# Mutating an antibody Fv against an archaeal DNA-binding protein

The target is a DNA-binding protein from unclassified Candidatus Bathyarchaeota.

Target sequence: MVPIANLCRRYLMEKSGRVREEVKWWVEVARKNLERAEASVERGDFEAAVFWSQQTVEFMLKALVLFKGMLPPKTHNLVELYGLVRDLVGDVAEELLSELTPYYSISRYPDIFPGVPVVHRNTALRFLKFSRELFRKACEVMGVEV

Starting Fv, with heavy (HC) and light (LC) chains each numbered sequentially: VH: EVQLVESGGGLVKPGGSLKLSCTASGFTFSRSYMSWVRQTPEKRLEWVAFISPDSRTIYYPDTVKGRFTISRDNAENTLYLQMSSLKSEDTAIYYCARRYKLSLDYWGLGTTLTVSS VL: DIQMTQSPSSLSASLGGRVTITCKASQDIIDVLAWYQHKPGKGPRLLIHYADELQPGIPSRFSGSGSGRDYSFSISNLEPEDVATYYCLQSYKGSSFGAGTKLELK

A model of the two together, with the target as the first chain:
């Protein structure tokens, strides 16, 4: 006869294993997004670079939410996601998360008309470096190798 | 026009307490990140407190952590710094500053705290 | 904690000249660096943010550059109103100021 405590332990291990595999999936997609951001900077597509930087951060923050045992909310707001996992990642430049958030839906126009913000190289590089550092830190926190 | 006006400075004995205020106008205070920064007699600038618009993110350096409390009243457009267990090294000009794009883009004129026996 | 090392501590230069001030961070701050001018009796004035982006209304004789850990600030065509103390600030992780550079005219 298996004690109730042992049955509860086995159940929690099975749920933990499924959660860990889902966390790895979020991290793998975030890694691909980071690679796309890097490639976008190299080819001078700075709008795409900030889009993929935003997607990298969003996916890593959602992975951290899941790692913490919570259901990731369906949002693109990086400050809201950070608020749920601030105890895990510590001091992150929240204002950079706020500035990066709108780029989840960046629209690019081929012309130079006023009224559509152009993403400059330095802006794209800043967010790329920020997303890379957050990706590395989040992987370290979750114990996931990249 | 952005304005930040600090008040509440004065002379306090070591171990004492004092509360600083900063009244803001000319911008949407309730959506702004805010900081307190002090200038020591040696002319060094030191950050002493940070607060998010909704007060959910608050940071202090170790030199003041546990002794200083930043707060805000968004209805009154006012930022506060409650200081306790004051030490002589807390003697400084205290500035209220607005944060924008990870910079302190507007500062007040400052209010002076002197901690002396 | 990110430490900022600002050099030199003081400068003396002639009207119309050029000066350069440097700040080195203890770790990469991804260009989240600002330069301030401070005169006695006034609040500090933001000149440059994100390492090289000039604030509106600031004359183009002020400039910034750098990346990673190493940053520079320059004033060309020095004018009497440029007599002040200058500070760098990193705001990437917490906030840390350089020790300041006092600029005087010869």
């Amino acid at each position: 006869m298996v004690p109730i405590a042992n049955l509860c332990r086995r159940y929690l291990m099975e749920k933990s294993g499924r959660v860990r595999e889902e966390v790895k999936w979020w991290v793998e997609v975030a890694r691909k997004n980071l690679e796309r951001a890097e490639a976008s900077v190299e080819r001078g597509d700075f709008e795409a670079a900030v889009f993929w930087s935003q997607q990298t951060v969003e996916f890593m923050l959602k992975a951290l939410v899941l790692f913490k045992g919570m259901l990731p909310p369906k949002t693109h707001n990086l400050v809201e996601l950070y608020g749920l996992v601030r105890d895990l990642v510590g001091d992150v430049a929240e204002e950079l998360l706020s500035e990066l958030t709108p780029y989840y839906s960046i629209s690019r126009y081929p012309d130079i008309f006023p009224g559509v913000p152009v993403v400059h190289r330095n802006t794209a590089l800043r967010f790329l470096k920020f997303s890379r550092e957050l990706f590395r830190k989040a992987c370290e926190v979750m114990g996931v190798e990249v | 026009e952005v304005q930040l006006v600090e008040s509440g400075g004065g002379l306090v004995k070591p171990g004492g307490s004092l509360k600083l205020s900063c009244t803001a106008s000319g911008f949407t205070f309730s959506r702004s990140y805010m900081s307190w920064v002090r200038q020591t007699p040696e002319k060094r600038l030191e950050w002493v407190a940070f607060i998010s618009p909704d007060s959910r993110t608050i940071y202090y350096p170790d030199t003041v952590k546990g002794r200083f409390t930043i707060s805000r009243d968004n209805a009154e457009n006012t930022l506060y710094l409650q200081m306790s267990s004051l030490k002589s090294e807390d003697t400084a000009i205290y500035y209220c500053a607005r944060r924008y794009k990870l910079s302190l883009d507007y500062w007040g004129l400052g209010t002076t705290l002197t901690v002396s026996s | 904690d990110i430490q900022m090392t600002q050099s030199p501590s003081s400068l003396s230069a002639s009207l119309g000249g050029r000066v350069t001030i440097t700040c080195k961070a203890s770790q990469d701050i991804i260009d989240v660096l600002a330069w301030y001018q401070h005169k006695p009796g006034k609040g500090p004035r933001l000149l440059i943010h994100y390492a090289d982006e000039l604030q509106p209304g600031i004359p183009s004789r002020f400039s910034g550059s750098g990346s990673g850990r190493d940053y520079s600030f320059s004033i060309s065509n020095l004018e009497p109103e440029d007599v002040a103390t200058y500070y760098c600030l990193q705001s990437y992780k917490g906030s840390s100021f350089g020790a300041g550079t006092k600029l005087e005219l010869k």

All structures and outcomes here are computed predictions, and none is confirmed by experiment.

## Step 1: LC Y50R and Y92W

LC Y50 hydrogen-bonds to target E99 and rests against R126. LC Y92 covers target A93, L96, F130 and E133, hydrogen-bonding to the last. The double mutant is predicted to bind far worse, so the starting design remains the template, the best design so far. The mutant has no reliable pose to explain the loss.

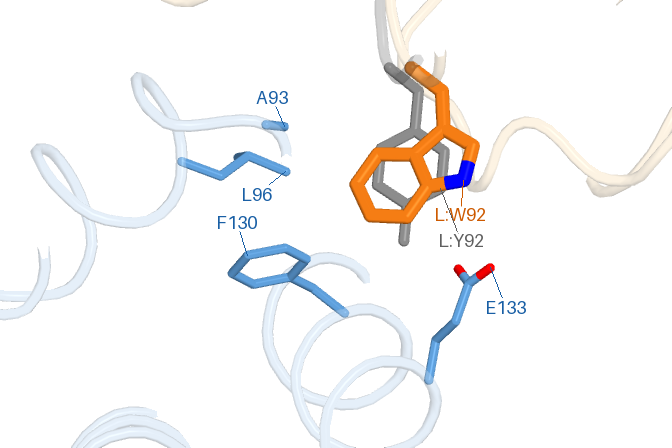
LC Y92W overlaid on the template pose near target A93, L96, F130 and E133, with the old side chain gray, the new orange and target residues blue. Dashes in these pictures mark polar contacts in a single prediction; the description keeps to bonds found in a majority of the models.

## Step 2: HC R31S

HC R31, in CDR-H1, has no stable contact with the target. With serine here, the design is predicted to bind better and becomes the template. Serine makes no stable contact either, so contacts do not explain the gain.

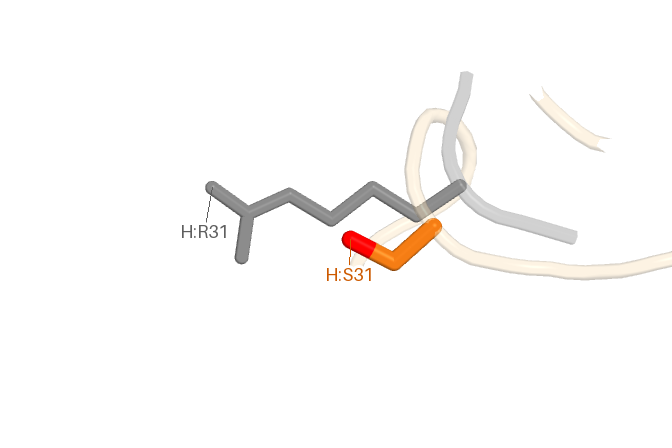
HC R31S, with no target residue close enough to draw.

## Step 3: HC I58K, LC I29V and D31G

None of these residues, in CDR-H2 and CDR-L1, steadily touches the target. Predicted binding improves, and all three mutations join the template. The replacements also lack steady contacts, leaving the source of the benefit unclear.

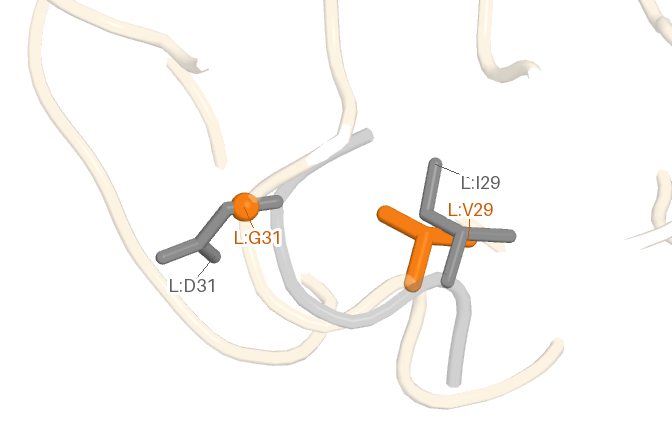
LC D31G and I29V, with no target residue within drawing range.

## Step 4: HC F50I and R99H, LC I30G

HC F50 and R99 press against target E95, the arginine forming a salt bridge. LC I30 lies against target R126, K129 and F130. This variant is predicted to bind much worse and is dropped. Its placement is uncertain, but shrinking all three side chains plausibly costs both packing and charge pairing.

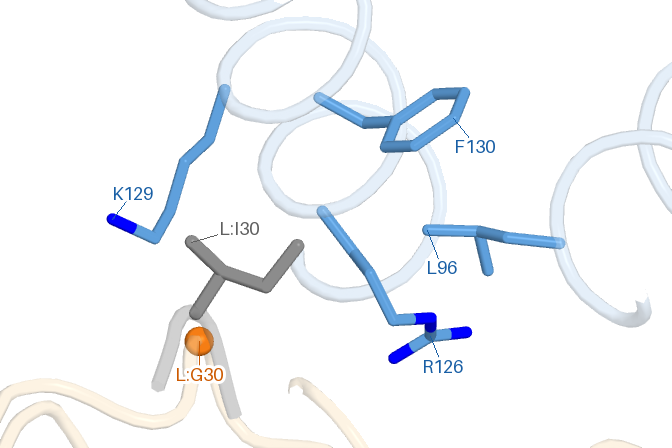
LC I30G with target L96, R126, K129 and F130.

## Step 5: HC Y59F and L102K

HC Y59 hydrogen-bonds to target Y82 and D91, while HC L102 contacts target E95 and L96. Predicted binding is far worse, and the template stands. HC F59 still touches target D91 but loses both hydrogen bonds. HC K102 keeps leucine's neighbours and adds a salt bridge to target E95. The missing hydroxyl, or the cost of putting a charge beside hydrophobic target L96, may outweigh that bridge.

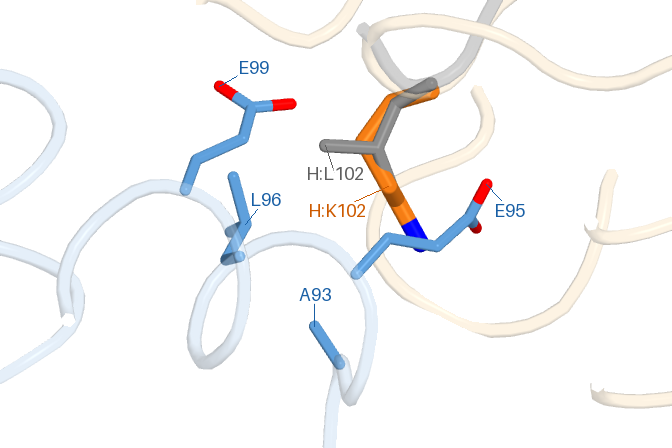
HC L102K with target A93, E95, L96 and E99.

## Step 6: LC Y50R

LC Y50, in CDR-L2, lies against target E99 and R126 and hydrogen-bonds to the glutamate. Arginine alone is predicted to bind far worse and is not kept. It forms a salt bridge with target E99 but brings its positive charge close to R126. Neutral tyrosine probably suits this spot because it can engage both charges without repelling either.

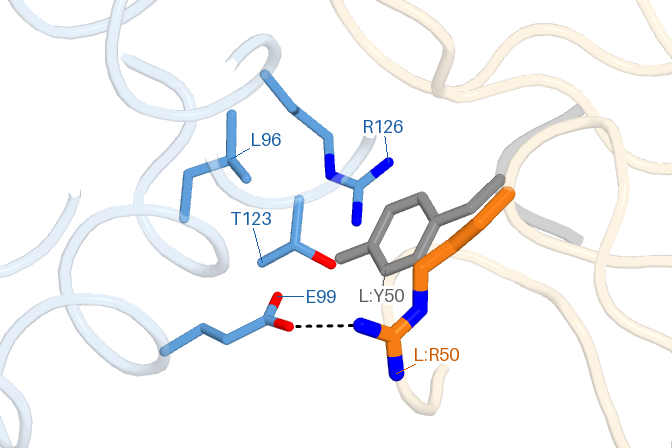
LC Y50R with target L96, E99, T123 and R126.

## Step 7: LC D28E and D52T

LC D28 forms a salt bridge with target K129, and LC D52 hydrogen-bonds to target N122. The variant is predicted to bind about as well as the template, which stays. LC E28 has no steady partner and LC T52 only grazes target N122, suggesting that neither original interaction contributes much.

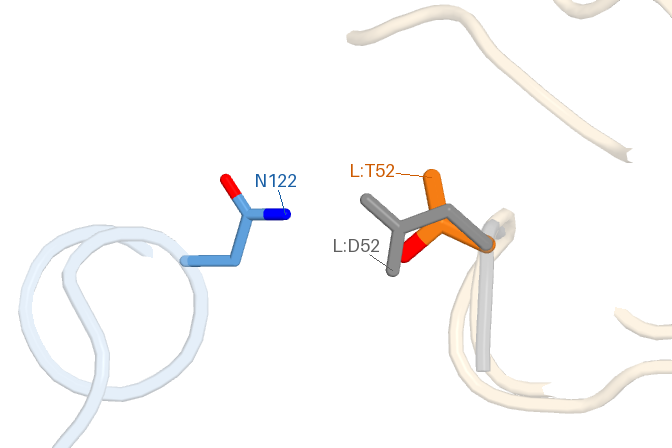
LC D52T with target N122.

## Step 8: HC L102S and L104F

In CDR-H3, HC L102 sits against target E95 and L96, whereas HC L104 has no stable target contact. The pair is predicted to bind better, and both mutations enter the template. HC S102 only brushes target E95, L96 and E99, and HC F104 makes no steady contact, but LC Y50 now reaches target L96. Serine may make room for that tyrosine, or phenylalanine may support the loop; this step cannot separate them.

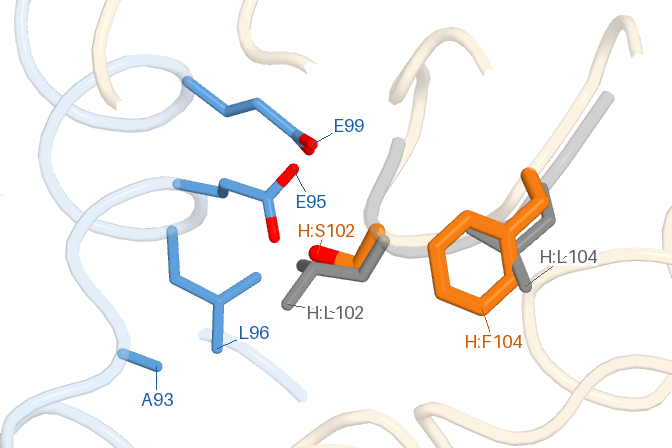
HC L102S and L104F with target A93, E95, L96 and E99.

## Step 9: HC R56L and S102K, LC Y50W

HC R56 grazes target R86, and HC S102 skims target E95, L96 and E99. LC Y50 contacts target L96, E99 and R126. The combination is predicted to bind much worse and is discarded.

The Fv adopts a different pose. LC W50 moves to target V79, Y82, G83, R86 and E94, HC L56 meets target H120, and HC K102 hydrogen-bonds to target E95 and S98. The bulkier tryptophan and lysine may not fit the original arrangement.

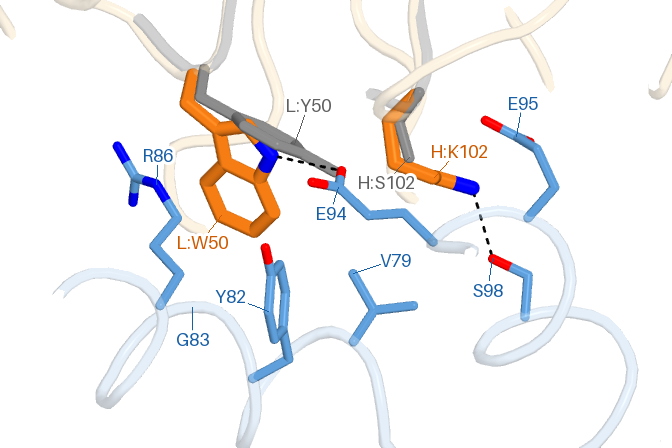
LC Y50W and HC S102K, with the old binder overlaid on the new pose near target V79, Y82, G83, R86, E94, E95 and S98.

## Step 10: LC D52Q

This mutation replaces the aspartate that hydrogen-bonds to target N122. Predicted binding is essentially unchanged, so the template keeps aspartate. Glutamine rests against target N122, which also gains a backbone hydrogen bond with LC Y50. As in step 7, the position appears tolerant of neutral polar residues.

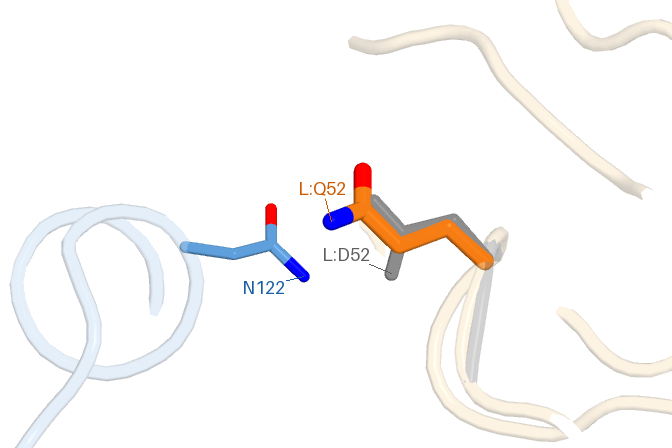
LC D52Q with target N122.

## Step 11: HC Y33H, LC Y92F and K93H

HC Y33 lies on target E94 and E95 and hydrogen-bonds to E94. Target E133 takes a hydrogen bond from LC Y92 and a salt bridge from LC K93. The mutant is predicted to bind far worse, leaving the template unchanged. HC H33 touches only target E95, LC F92 contacts target L96, F130 and E133 without a hydrogen bond, and LC H93 scarcely reaches E133. Losing polar partners for two glutamates at once is the likely cost.

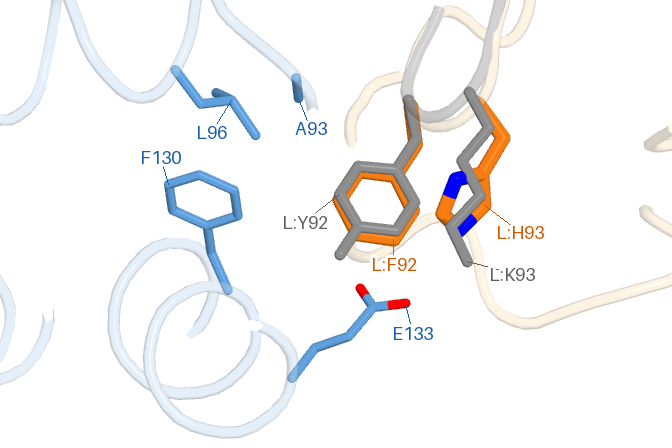
LC Y92F and K93H with target A93, L96, F130 and E133.

## Step 12: HC Y33S, LC I30N

HC Y33 covers target E94 and E95, and LC I30 spans target R126, K129 and F130. Predicted binding is much worse, so neither mutation is kept. HC S33 loses steady contact, while LC N30 hydrogen-bonds to the backbone of target R126 but leaves F130. The contacts of LC V32 with target R126 and LC D52 with target N122 also suffer. A new hydrogen bond from HC Y59 to target E94 apparently cannot replace the lost packing.

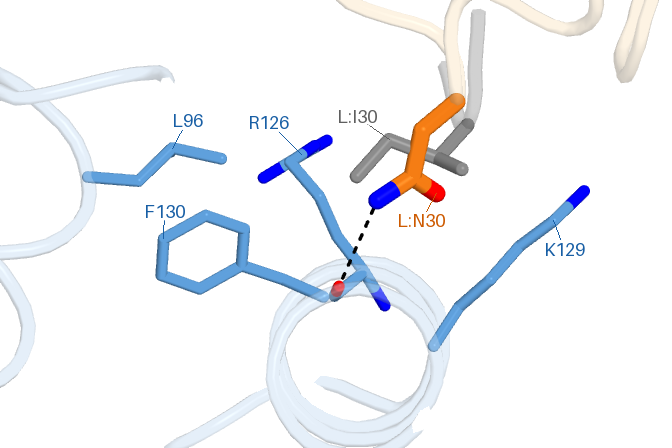
LC I30N with target L96, R126, K129 and F130.

## Step 13: HC T57I and S102D, LC Y92F

HC T57 hydrogen-bonds to target R86 and E94, and LC Y92 to target E133. HC S102 lightly touches target E95, L96 and E99. This set is predicted to bind far worse and is set aside. No dependable pose emerges, though removing two bonding hydroxyls and placing an acid near two glutamates could each hurt.

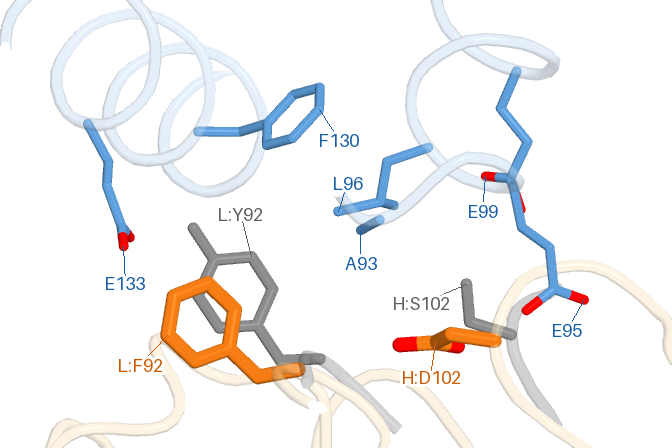
LC Y92F and HC S102D overlaid on the template pose near target A93, E95, L96, E99, F130 and E133.

## Step 14: HC Y33L, LC Y50E and K93A

These three binder residues bond to target E94, E99 and E133, respectively. With all three replaced, the design is predicted to bind much worse, and the template holds. The variant cannot be placed with confidence. None of the new side chains normally donates a hydrogen bond, and LC E50 might also repel target E99.

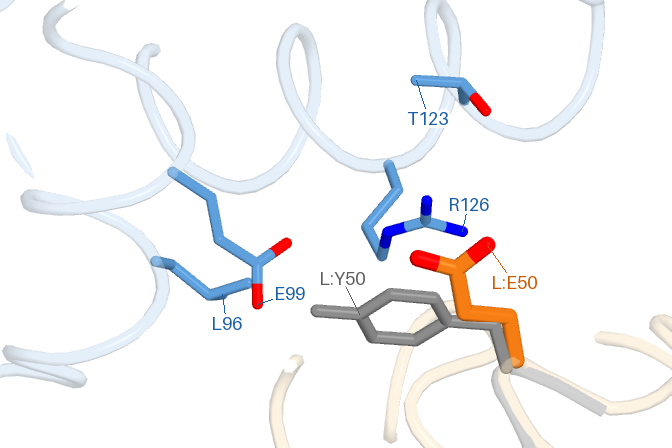
LC Y50E overlaid on the template pose near target L96, E99, T123 and R126.

## Step 15: HC R99N

HC R99, in CDR-H3, lies against target E95 and pairs with its charge. Asparagine is predicted to bind worse, so arginine stays. HC N99 still touches and hydrogen-bonds to target E95, and HC S102 adds a backbone hydrogen bond with it. These neutral interactions seem an incomplete substitute for the salt bridge.

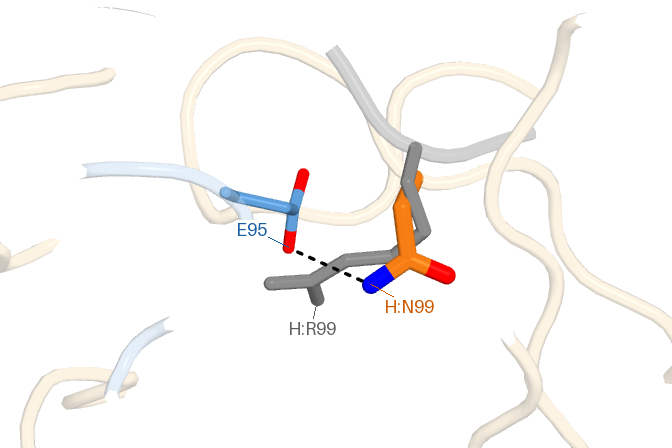
HC R99N with target E95.

## Step 16: HC Y33K, LC D28E

HC Y33 engages target E94 and E95, while LC D28 now only grazes target K129. The pair is predicted to bind far worse and is dropped. Despite its complementary charge, HC K33 hardly reaches target E95, and LC E28 has no stable contact. HC F50 loses target E95 and HC T57 loses target E94, although HC Y59 gains a hydrogen bond to E94 and LC E53 a salt bridge to target R126. Since LC D28E appears harmless in step 7, losing the tyrosine is the likelier cause.

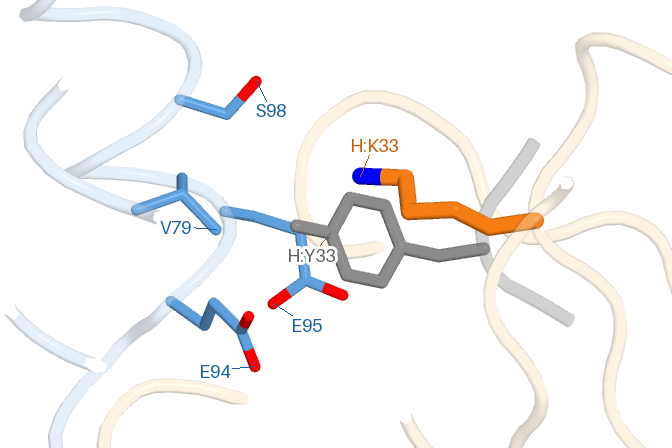
HC Y33K with target V79, E94, E95 and S98.

## Step 17: HC Y33H, R56Y and R99Q

HC Y33 and R99 together hold target E94 and E95, and HC R56 brushes target R86. Predicted binding is much worse, and the template is retained. Without a reliable pose the reason is uncertain, but a weaker hold on both glutamates would fit steps 11 and 15.

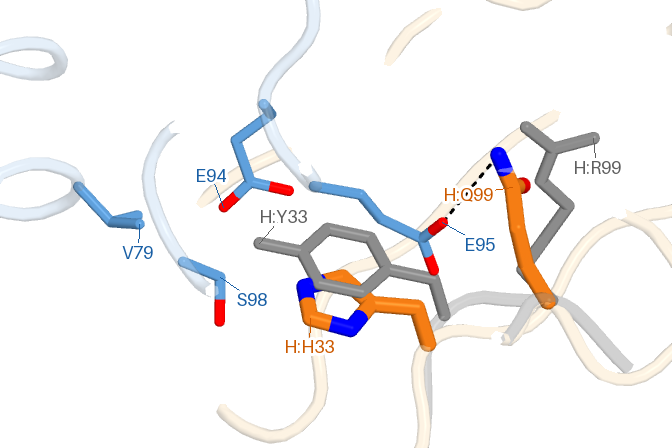
HC Y33H and R99Q with target V79, E94, E95 and S98.

## The final design and what the target wants

The best design is the template from step 8, which is predicted to bind far better than the start. It carries HC R31S, I58K, L102S and L104F, with LC I29V and D31G.

Final sequence: VH: EVQLVESGGGLVKPGGSLKLSCTASGFTFSSSYMSWVRQTPEKRLEWVAFISPDSRTKYYPDTVKGRFTISRDNAENTLYLQMSSLKSEDTAIYYCARRYKSSFDYWGLGTTLTVSS VL: DIQMTQSPSSLSASLGGRVTITCKASQDVIGVLAWYQHKPGKGPRLLIHYADELQPGIPSRFSGSGSGRDYSFSISNLEPEDVATYYCLQSYKGSSFGAGTKLELK

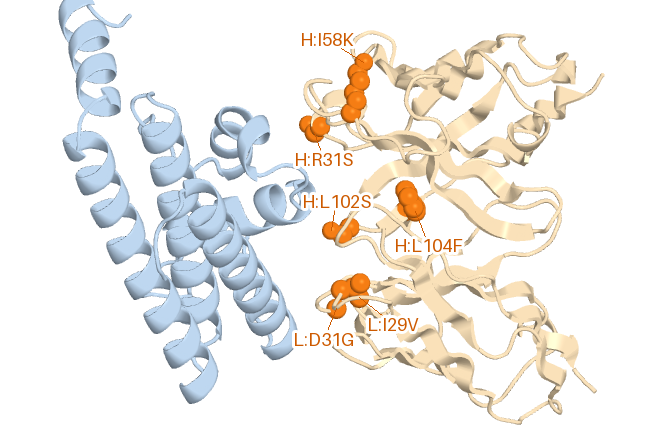
The final complex, with the target pale blue, the binder pale orange and side chains that differ from the start as orange spheres.

The predictions favor a partner for each of four target glutamates. Target E94 takes hydrogen bonds from HC Y33 and T57, and target E95 takes the ring of HC F50 and the positive charge of HC R99. LC Y50 serves target E99, while LC Y92 and K93 serve target E133. Around these, hydrophobic LC I30 meets target F130, and the hydroxyl of HC Y59 meets target Y82. Single mutations support tyrosine at LC 50 and arginine at HC 99; the other preferences are inferred from combinations.

The predicted gains leave these residues intact and come from positions with little or no final contact. Small, neutral serine is favored at HC 102, at least alongside HC F104, and LC 52 tolerates other polar residues. The predictions argue against replacing HC Y33, stripping hydroxyls from interface tyrosines, or putting a charge at LC 50 or HC 102, even where it offers a new salt bridge.